# Designing a minibinder against HypC

The target is the bacterial hydrogenase assembly protein HypC.

Target sequence: MCLAIPGQIQRIEDGDLRTGTVSFAGVTKEVCLALVPEASVGDYVIVHVGFAISQVNEQAAKESLSMIAQLSLDQTNESPRP

Starting binder sequence: SQYAYLRERAEEYRNDRAAFEDFIDFIGRKLGAENSPAFKRFKRRFIEFWEKFVAGASEAELRREARVVARLMRDVIRAAQ

Predicted starting complex, target first:
């Protein structure tokens, strides 16, 4: 089950199927990029079912990643800041 | 790479053939292609790739099968656009 974490494209390989290495908050996965042919290395994408389905701008991606990082801090059994 | 992409999907479902089939069917529904002949060919070959992966087939054989599967997946995506 995937969270809707934006991923940053680190590498693209063209072949019969366009794929890329995408980093989700430091965890990399191989992703089909055939549905976002204009995406480039460094761009942020939303991935669903192993496919990048849309691009997001850098600011929106950073805000989402910042929010996800805040949720991860809750694992320390400390009070989160509102 | 396309081989790494397909291998990662197969690995995620290594122990659950039914879940792998459900994953493939979900792809077909998302692309609006589930009833197309191209999707049926893709599904059959991707399941065969998965079976060979689970059975421990050589990397050379898996790479050859992956090229076929990738070509078929491309065809499904192109037909859906």
């Amino acid at each position: 089950m995937c969270l809707a974490i934006p991923g940053q494209i680190q590498r693209i390989e063209d072949g019969d199927l366009r794929t890329g290495t995408v980093s989700f908050a430091g965890v990399t996965k191989e992703v089909c990029l055939a549905l976002v042919p204009e995406a480039s290395v460094g761009d942020y994408v939303i991935v669903h079912v192993g496919f990048a389905i849309s691009q997001v701008n850098e600011q929106a991606a950073k805000e989402s990643l910042s929010m996800i990082a805040q949720l991860s801090l809750d694992q320390t059994n400390e009070s989160p800041r509102p | 790479s396309q081989y790494a992409y397909l291998r990662e999907r197969a690995e995620e479902y290594r122990n659950d053939r039914a879940a792998f089939e459900d994953f493939i069917d979900f792809i077909g529904r998302k692309l609006g292609a589930e009833n197309s002949p191209a999707f049926k060919r893709f599904k059959r070959r991707f399941i065969e790739f998965w079976e060979k992966f689970v059975a421990g087939a050589s990397e050379a054989e898996l790479r050859r099968e992956a090229r076929v599967v990738a070509r078929l997946m491309r065809d499904v995506i192109r037909a859906a656009q």

Nothing here is measured in a lab: all structures and outcomes are computed predictions.

## Helix 1, the target's D16 loop and its E30 strand

Q: The starting design is the first template, meaning the best design so far. Its Q2, in helix 1, hydrogen-bonds to the backbone of target D16 and L17. Does predicted binding go up, go down or stay flat after Q2Y?

A: Down. Y2 rests against target L17 and keeps a backbone hydrogen bond to T19, but the bonds to the loop disappear, and binder Y5 loses L17. The ring's contact probably does not repay these losses.

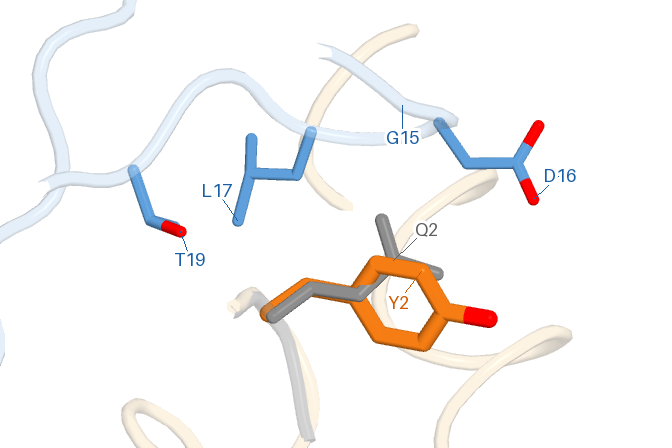
Q2Y with target G15, D16, L17 and T19, showing the old side chain in gray, the new one in orange and target residues in blue. These views use one predicted model apiece and draw its polar contacts as dashes; some don't hold up in repeat predictions, and the text doesn't count them.

Q: Binder E8 lies against target E30 and hydrogen-bonds to its backbone, although both are negatively charged. Should E8P be considered a downgrade from the template?

A: Yes, a large predicted downgrade. The mutant cannot be placed reliably on the target. Proline cannot make glutamate's hydrogen bond and tends to disturb helices, either of which may matter in this arrangement.

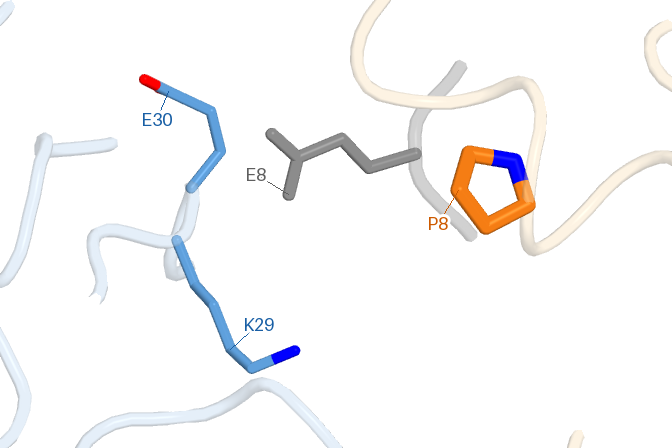
E8P laid onto the template's pose, with target K29 and E30.

Q: E8K reverses the charge beside target E30, while R67Q replaces a helix 4 arginine that only grazes target D16. True or false: the pair strengthens predicted binding.

A: False; it gets much weaker. K8 finds no lasting partner, and Q67 still only grazes D16. Binder Y5 and F23 gain target F51, but hydrogen bonds from binder S1 to target T19 and binder R9 to target E30 vanish. Relieving charge repulsion apparently does not make up for the lost bonds, though neither mutation is tested alone.

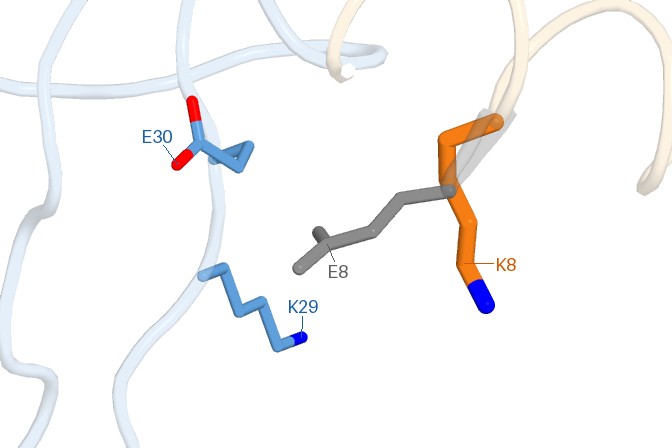
E8K beside target K29 and E30.

Q: Binder Y5 sits among target L17, T19, E30, V31, C32 and G50, and hydrogen-bonds to the G50 backbone. Can I order Y5F without expecting to lose binding?

A: Yes, binding is predicted to improve, and this mutant becomes the template. F5 gives up the hydrogen bond, keeps the same neighbors and adds target F51. Burying a hydroxyl means stripping water from it, so this site may prefer a wholly nonpolar side chain.

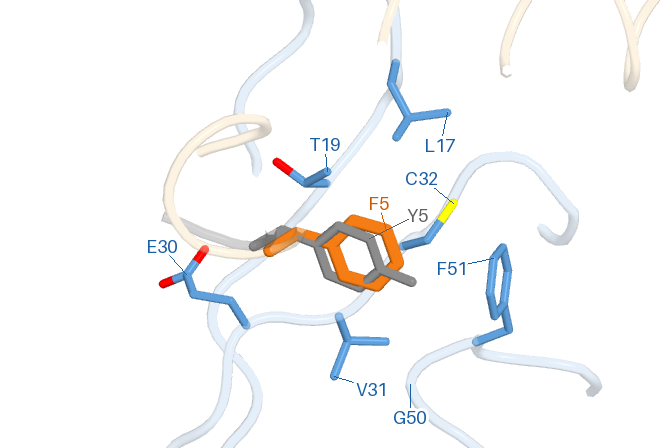
Y5F among target L17, T19, E30, V31, C32, G50 and F51.

Q: Binder E8 and R9 both hydrogen-bond to the backbone of target E30. Which word fits predicted binding after E8P with R9A: stronger or weaker?

A: Weaker, by a wide margin. The binder shifts, leaving P8 without a stable contact and A9 against target V49. Binder S1 loses its bond to target E30, and binder Q2 its bonds to the D16 loop. Helix 1 seems to surrender too much anchoring for the new packing to compensate.

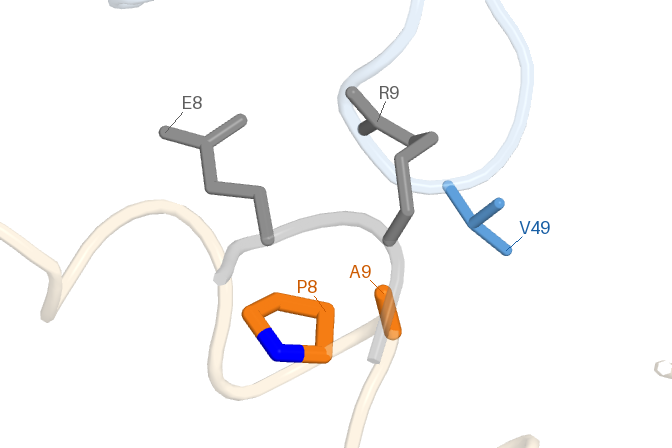
R9A and E8P near target V49, with the old binder laid onto the new pose.

Q: Binder F5 fills the site bordered by target L17, V31 and F51, while binder E8 holds target E30. Is modelled binding up, down or flat after F5I with E8P?

A: Far down. In a shifted pose, I5 keeps most of the ring's neighbors but misses target G50 and F51, and P8 merely brushes target V49. Binder A4 and R9 also let go of E30. A looser hold on that strand is a plausible cause.

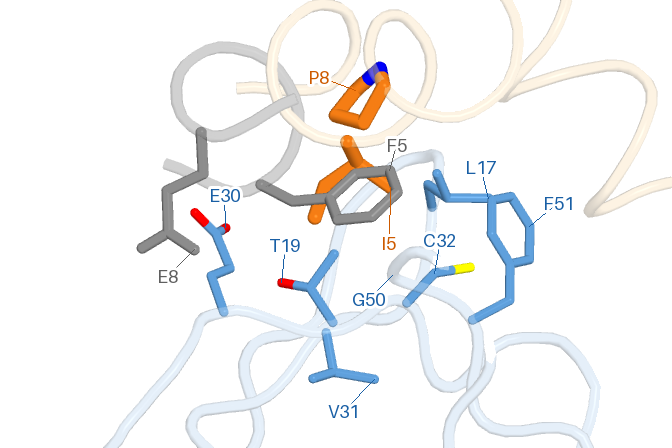
F5I and E8P with target L17, T19, E30, V31, C32, G50 and F51.

Q: Q2Y with E8P replaces side chains that bond to the target backbone at D16, L17 and E30. Should this mutant count as a downgrade?

A: Yes, it is a predicted downgrade. Y2 bonds to the D16 backbone and lies against target D16, L17 and T19, while P8 skims target V49. Binder R9 reaches target H48 and V49, but binder F5 loses L17, E30 and V31. Poorer seating of F5 may outweigh the gains.

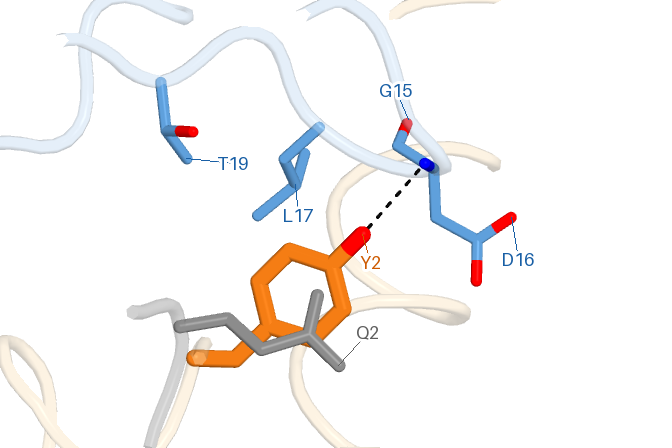
Q2Y with target G15, D16, L17 and T19, the old binder superimposed on the new pose.

Q: F5I shrinks the residue beside target V31 and C32, and R9A removes a side chain bonded to the target's E30 backbone. True or false: together they strengthen predicted binding.

A: False; it is essentially unchanged, and the template stays. I5 touches target T19, E30, V31, C32 and F51. Binder A9, E12 and Y13 meet target V49, while binder A4 and E8 leave E30. The gains around V49 appear to balance the losses along the strand.

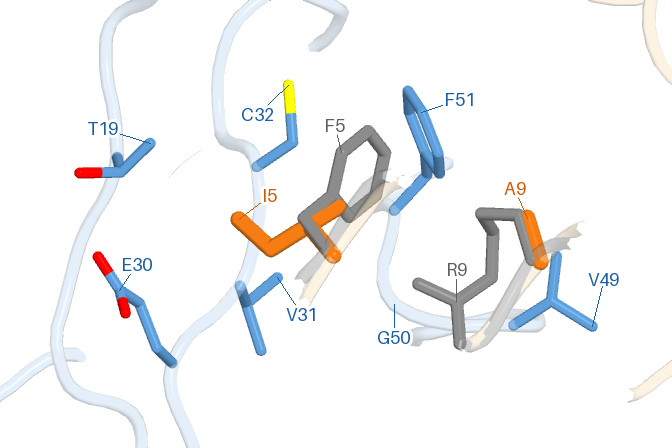
F5I and R9A with target T19, E30, V31, C32, V49, G50 and F51, the old binder laid onto the new pose.

Q: In the template carrying F5, binder Q2 still bonds to the backbone of target D16 and L17. Can I order Q2Y alone here without worrying about binding?

A: No, predicted binding drops sharply. Y2 leans on L17 and retains the backbone bond to target T19, but makes no hydrogen bond to the loop. That loss probably outweighs a new salt bridge between binder R67 and target D16.

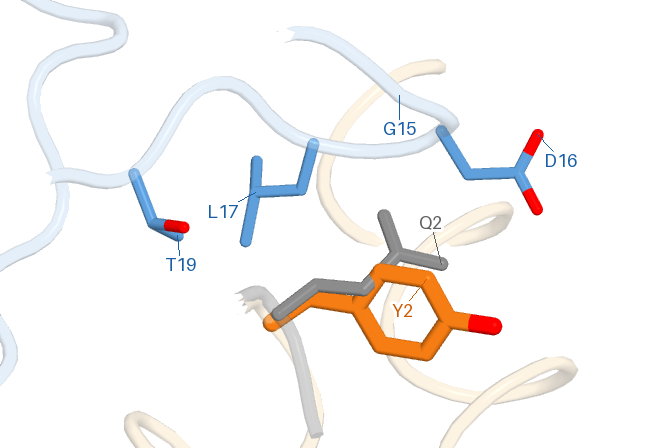
Q2Y beside target G15, D16, L17 and T19.

## Helices 1 and 2 around target E30, V49 and F51

Q: In helix 2, binder F23 contacts target V49 and F51, and binder I27 also meets F51. Is predicted binding stronger or weaker with F23Y and I27V?

A: Much weaker, and the mutant has no dependable placement from which to read contacts. Adding a hydroxyl and shortening a neighboring side chain may spoil the fit to this hydrophobic patch, but the two effects cannot be separated.

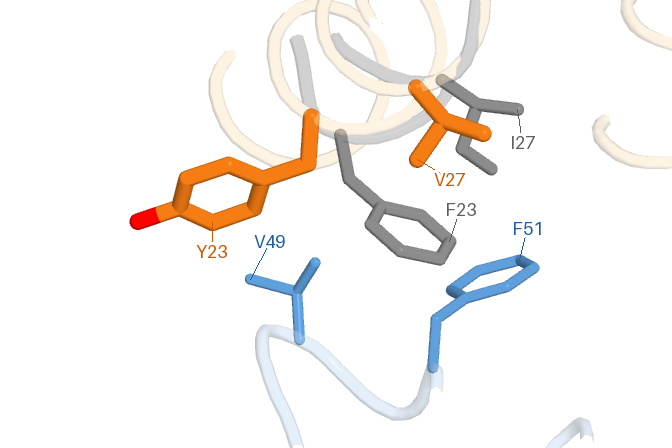
F23Y and I27V laid onto the template's pose, with target V49 and F51.

Q: Binder E8 still touches target E30 and bonds to its backbone. Up, down or flat: predicted binding after E8P alone on the F5 template?

A: Steeply down. The prediction settles on no trustworthy arrangement. This suggests that proline is hard to accommodate while helix 1 relies on E8 to hold the target strand.

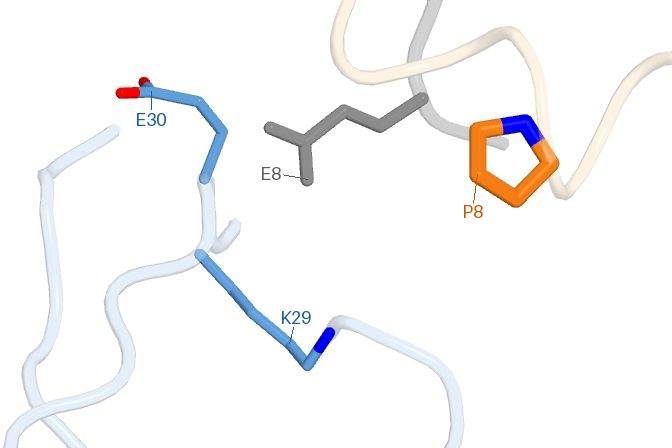
E8P superimposed on the template's pose, beside target K29 and E30.

Q: Binder Q2 bonds to the target's D16 loop, whereas binder L6, also in helix 1, has no consistent target contact. Is Q2Y with L6F a downgrade?

A: No, it is a predicted upgrade and becomes the template. The binder shifts, F6 meets target F51, and Y2 lies against target D16, L17 and T19 while bonding to the loop backbone. Binder E8 now forms a salt bridge with target K29, and binder R9 bonds to target H48.

Q2Y alone fares badly on the same template, so adding L6F makes the difference, although L6F is untested by itself. Aromatic contact with F51 may favor a pose in which tyrosine can both pack and hydrogen-bond.

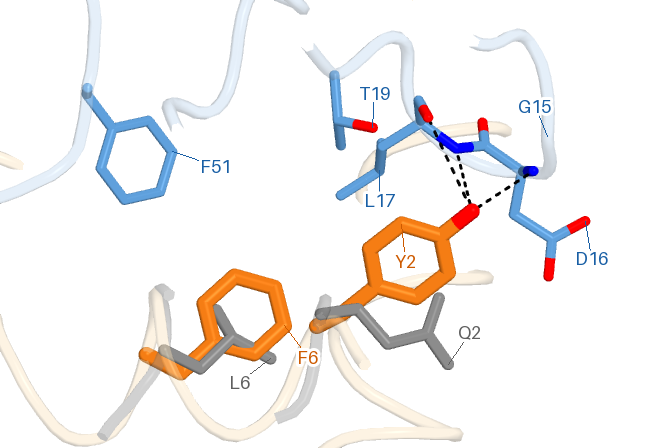
Q2Y and L6F with target G15, D16, L17, T19 and F51, the old binder laid onto the new pose.

Q: Binder F5 now touches target T19, E30, V31, C32 and F51, while binder R9 bonds to target H48 and lies along V49 and F51. True or false: F5I with R9A strengthens predicted binding here.

A: True, it improves, and this mutant becomes the template. I5 keeps the ring's neighbors and adds target G50, and A9 sits against V49. Binder Y13 now bonds to H48 and touches V49, while binder S1 regains its backbone bond to E30.

The smaller residues may let helix 1 settle more snugly. The same pair makes little difference before Y2 and F6 are present, so its value depends on its surroundings.

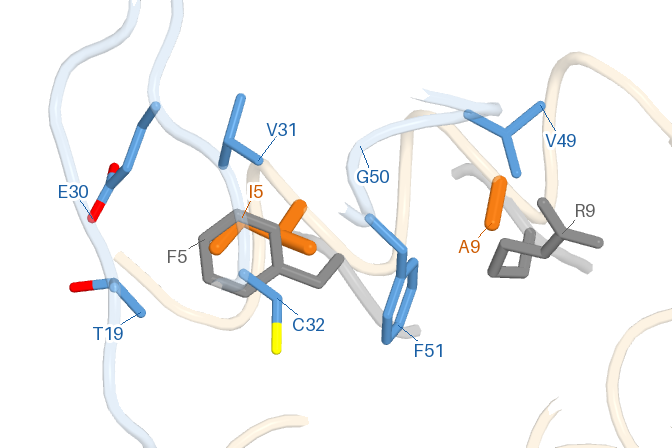
F5I and R9A among target T19, E30, V31, C32, V49, G50 and F51.

## Helix 4 and the contact face of helix 1

Q: Binder I5 spans the site from target T19 to G50 and F51, and binder M73, in helix 4, touches target L17 and F51. Can I order I5F with M73F and expect to keep binding?

A: No, binding is predicted to drop. F73 additionally reaches target A34 and L35, but F5 misses G50. Binder S1, Y13 and I27 lose contacts with target E30, V49 and F51, respectively. Together the larger side chains may crowd the interface, gaining locally while loosening the fit elsewhere.

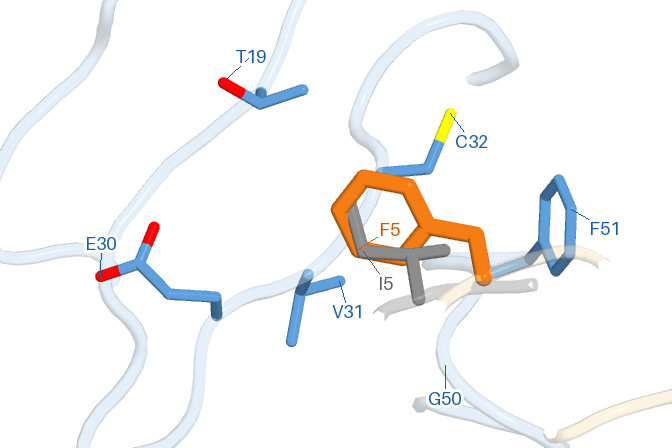
I5F with target T19, E30, V31, C32, G50 and F51.

Q: Binder E8 pairs with target K29 and touches V49, while binder V76, in helix 4, has no regular target partner. Pick the word for predicted binding after E8P with V76A: stronger or weaker?

A: Neither; it is about equal, so the template stays. P8 keeps the V49 contact without the salt bridge, A76 remains unengaged, and binder Y2 and I5 lose some packing. Proline may be tolerated because position 8 no longer bonds to the target's E30 backbone, although a contribution from V76A cannot be excluded.

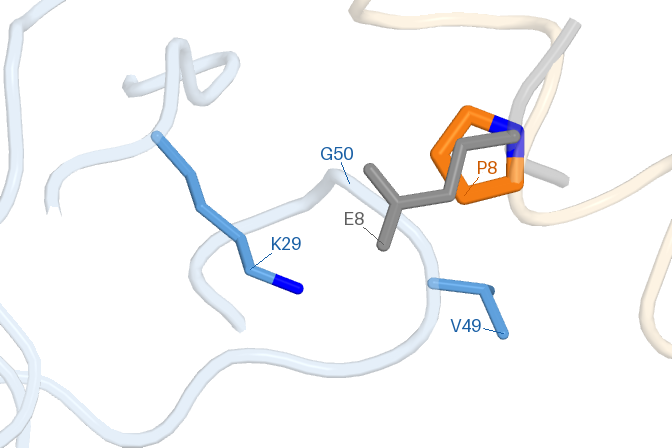
E8P near target K29, V49 and G50.

Q: Binder Y2 covers target D16, L17 and T19 and bonds to the loop backbone, while binder F6 meets target F51. Does predicted binding go up, go down or stay flat after Y2A with F6L?

A: Down. A2 makes no lasting contact, and L6 scarcely reaches F51. Binder I5 also loses target G50, and binder F46 loses F51. The smaller side chains probably cannot span the gaps that the rings fill, though their separate shares are unknown.

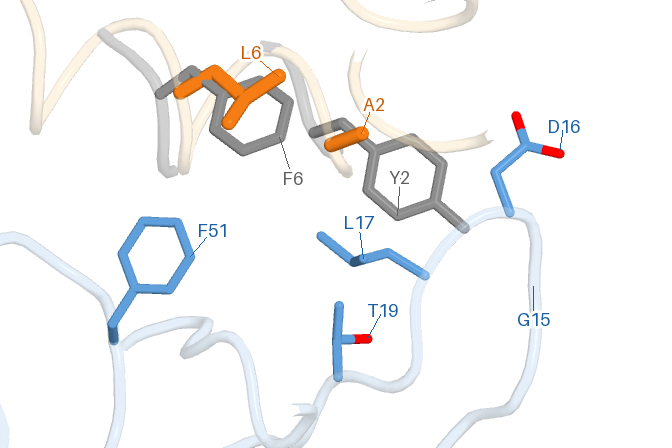
Y2A and F6L with target G15, D16, L17, T19 and F51.

Q: Binder E12, in helix 1, rests against target V49. Should E12Q be considered a downgrade?

A: No, it is predicted to be essentially a lateral move and is not carried forward. Q12 touches V49 too, suggesting that side-chain shape matters more than charge here.

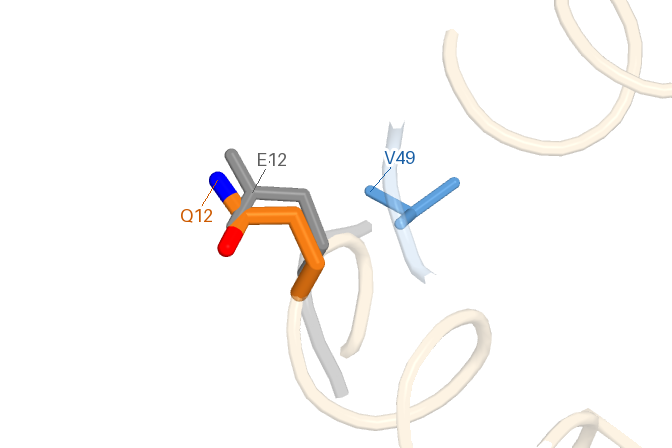
E12Q beside target V49.

## The whole interface

The best design carries Q2Y, Y5I, L6F and R9A relative to the start. Its predicted binding is far better, and its interface is modelled with confidence.

Final binder sequence: SYYAIFREAAEEYRNDRAAFEDFIDFIGRKLGAENSPAFKRFKRRFIEFWEKFVAGASEAELRREARVVARLMRDVIRAAQ

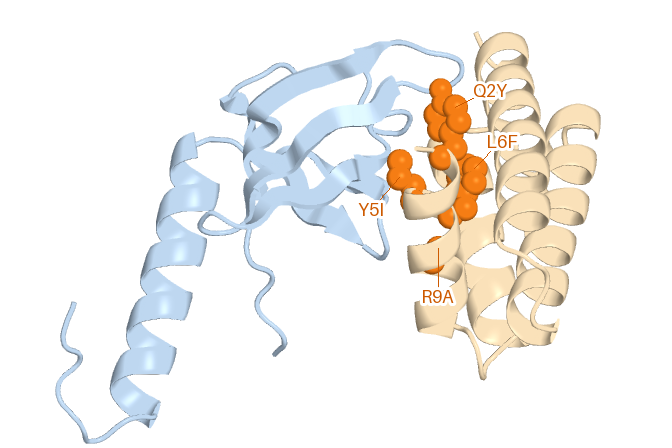
The final complex, with the target in pale blue, the binder in pale orange and side chains that differ from the start as orange spheres.

The predictions favor a closely fitted, largely nonpolar face on helix 1. Binder position 5 suits a hydrophobic side chain among target T19, E30, V31, C32, G50 and F51. Tyrosine at position 2, against the target's D16 loop, is favored together with phenylalanine at position 6, against target F51. With those rings present, isoleucine at 5 and alanine at 9 do better than the bulkier pair they replace, and binder Y13 bonds to target H48. Glutamate at 8 pairs with target K29 but appears dispensable in this pose, and position 12 accepts glutamate or glutamine.

Around that face, the best model keeps hydrophobic binder F23, I27, F46 and M73 against target F51, along with a salt bridge from binder R74 to target D16. None of these is tested individually.

The predictions argue against Y2 without F6, trimming both of those rings, combining F23Y with I27V, and enlarging positions 5 and 73 together. They also disfavor replacing binder E8 while it holds the target's E30 backbone. Because the same mutations can fare differently once the pose moves, each is best judged on the template that will carry it.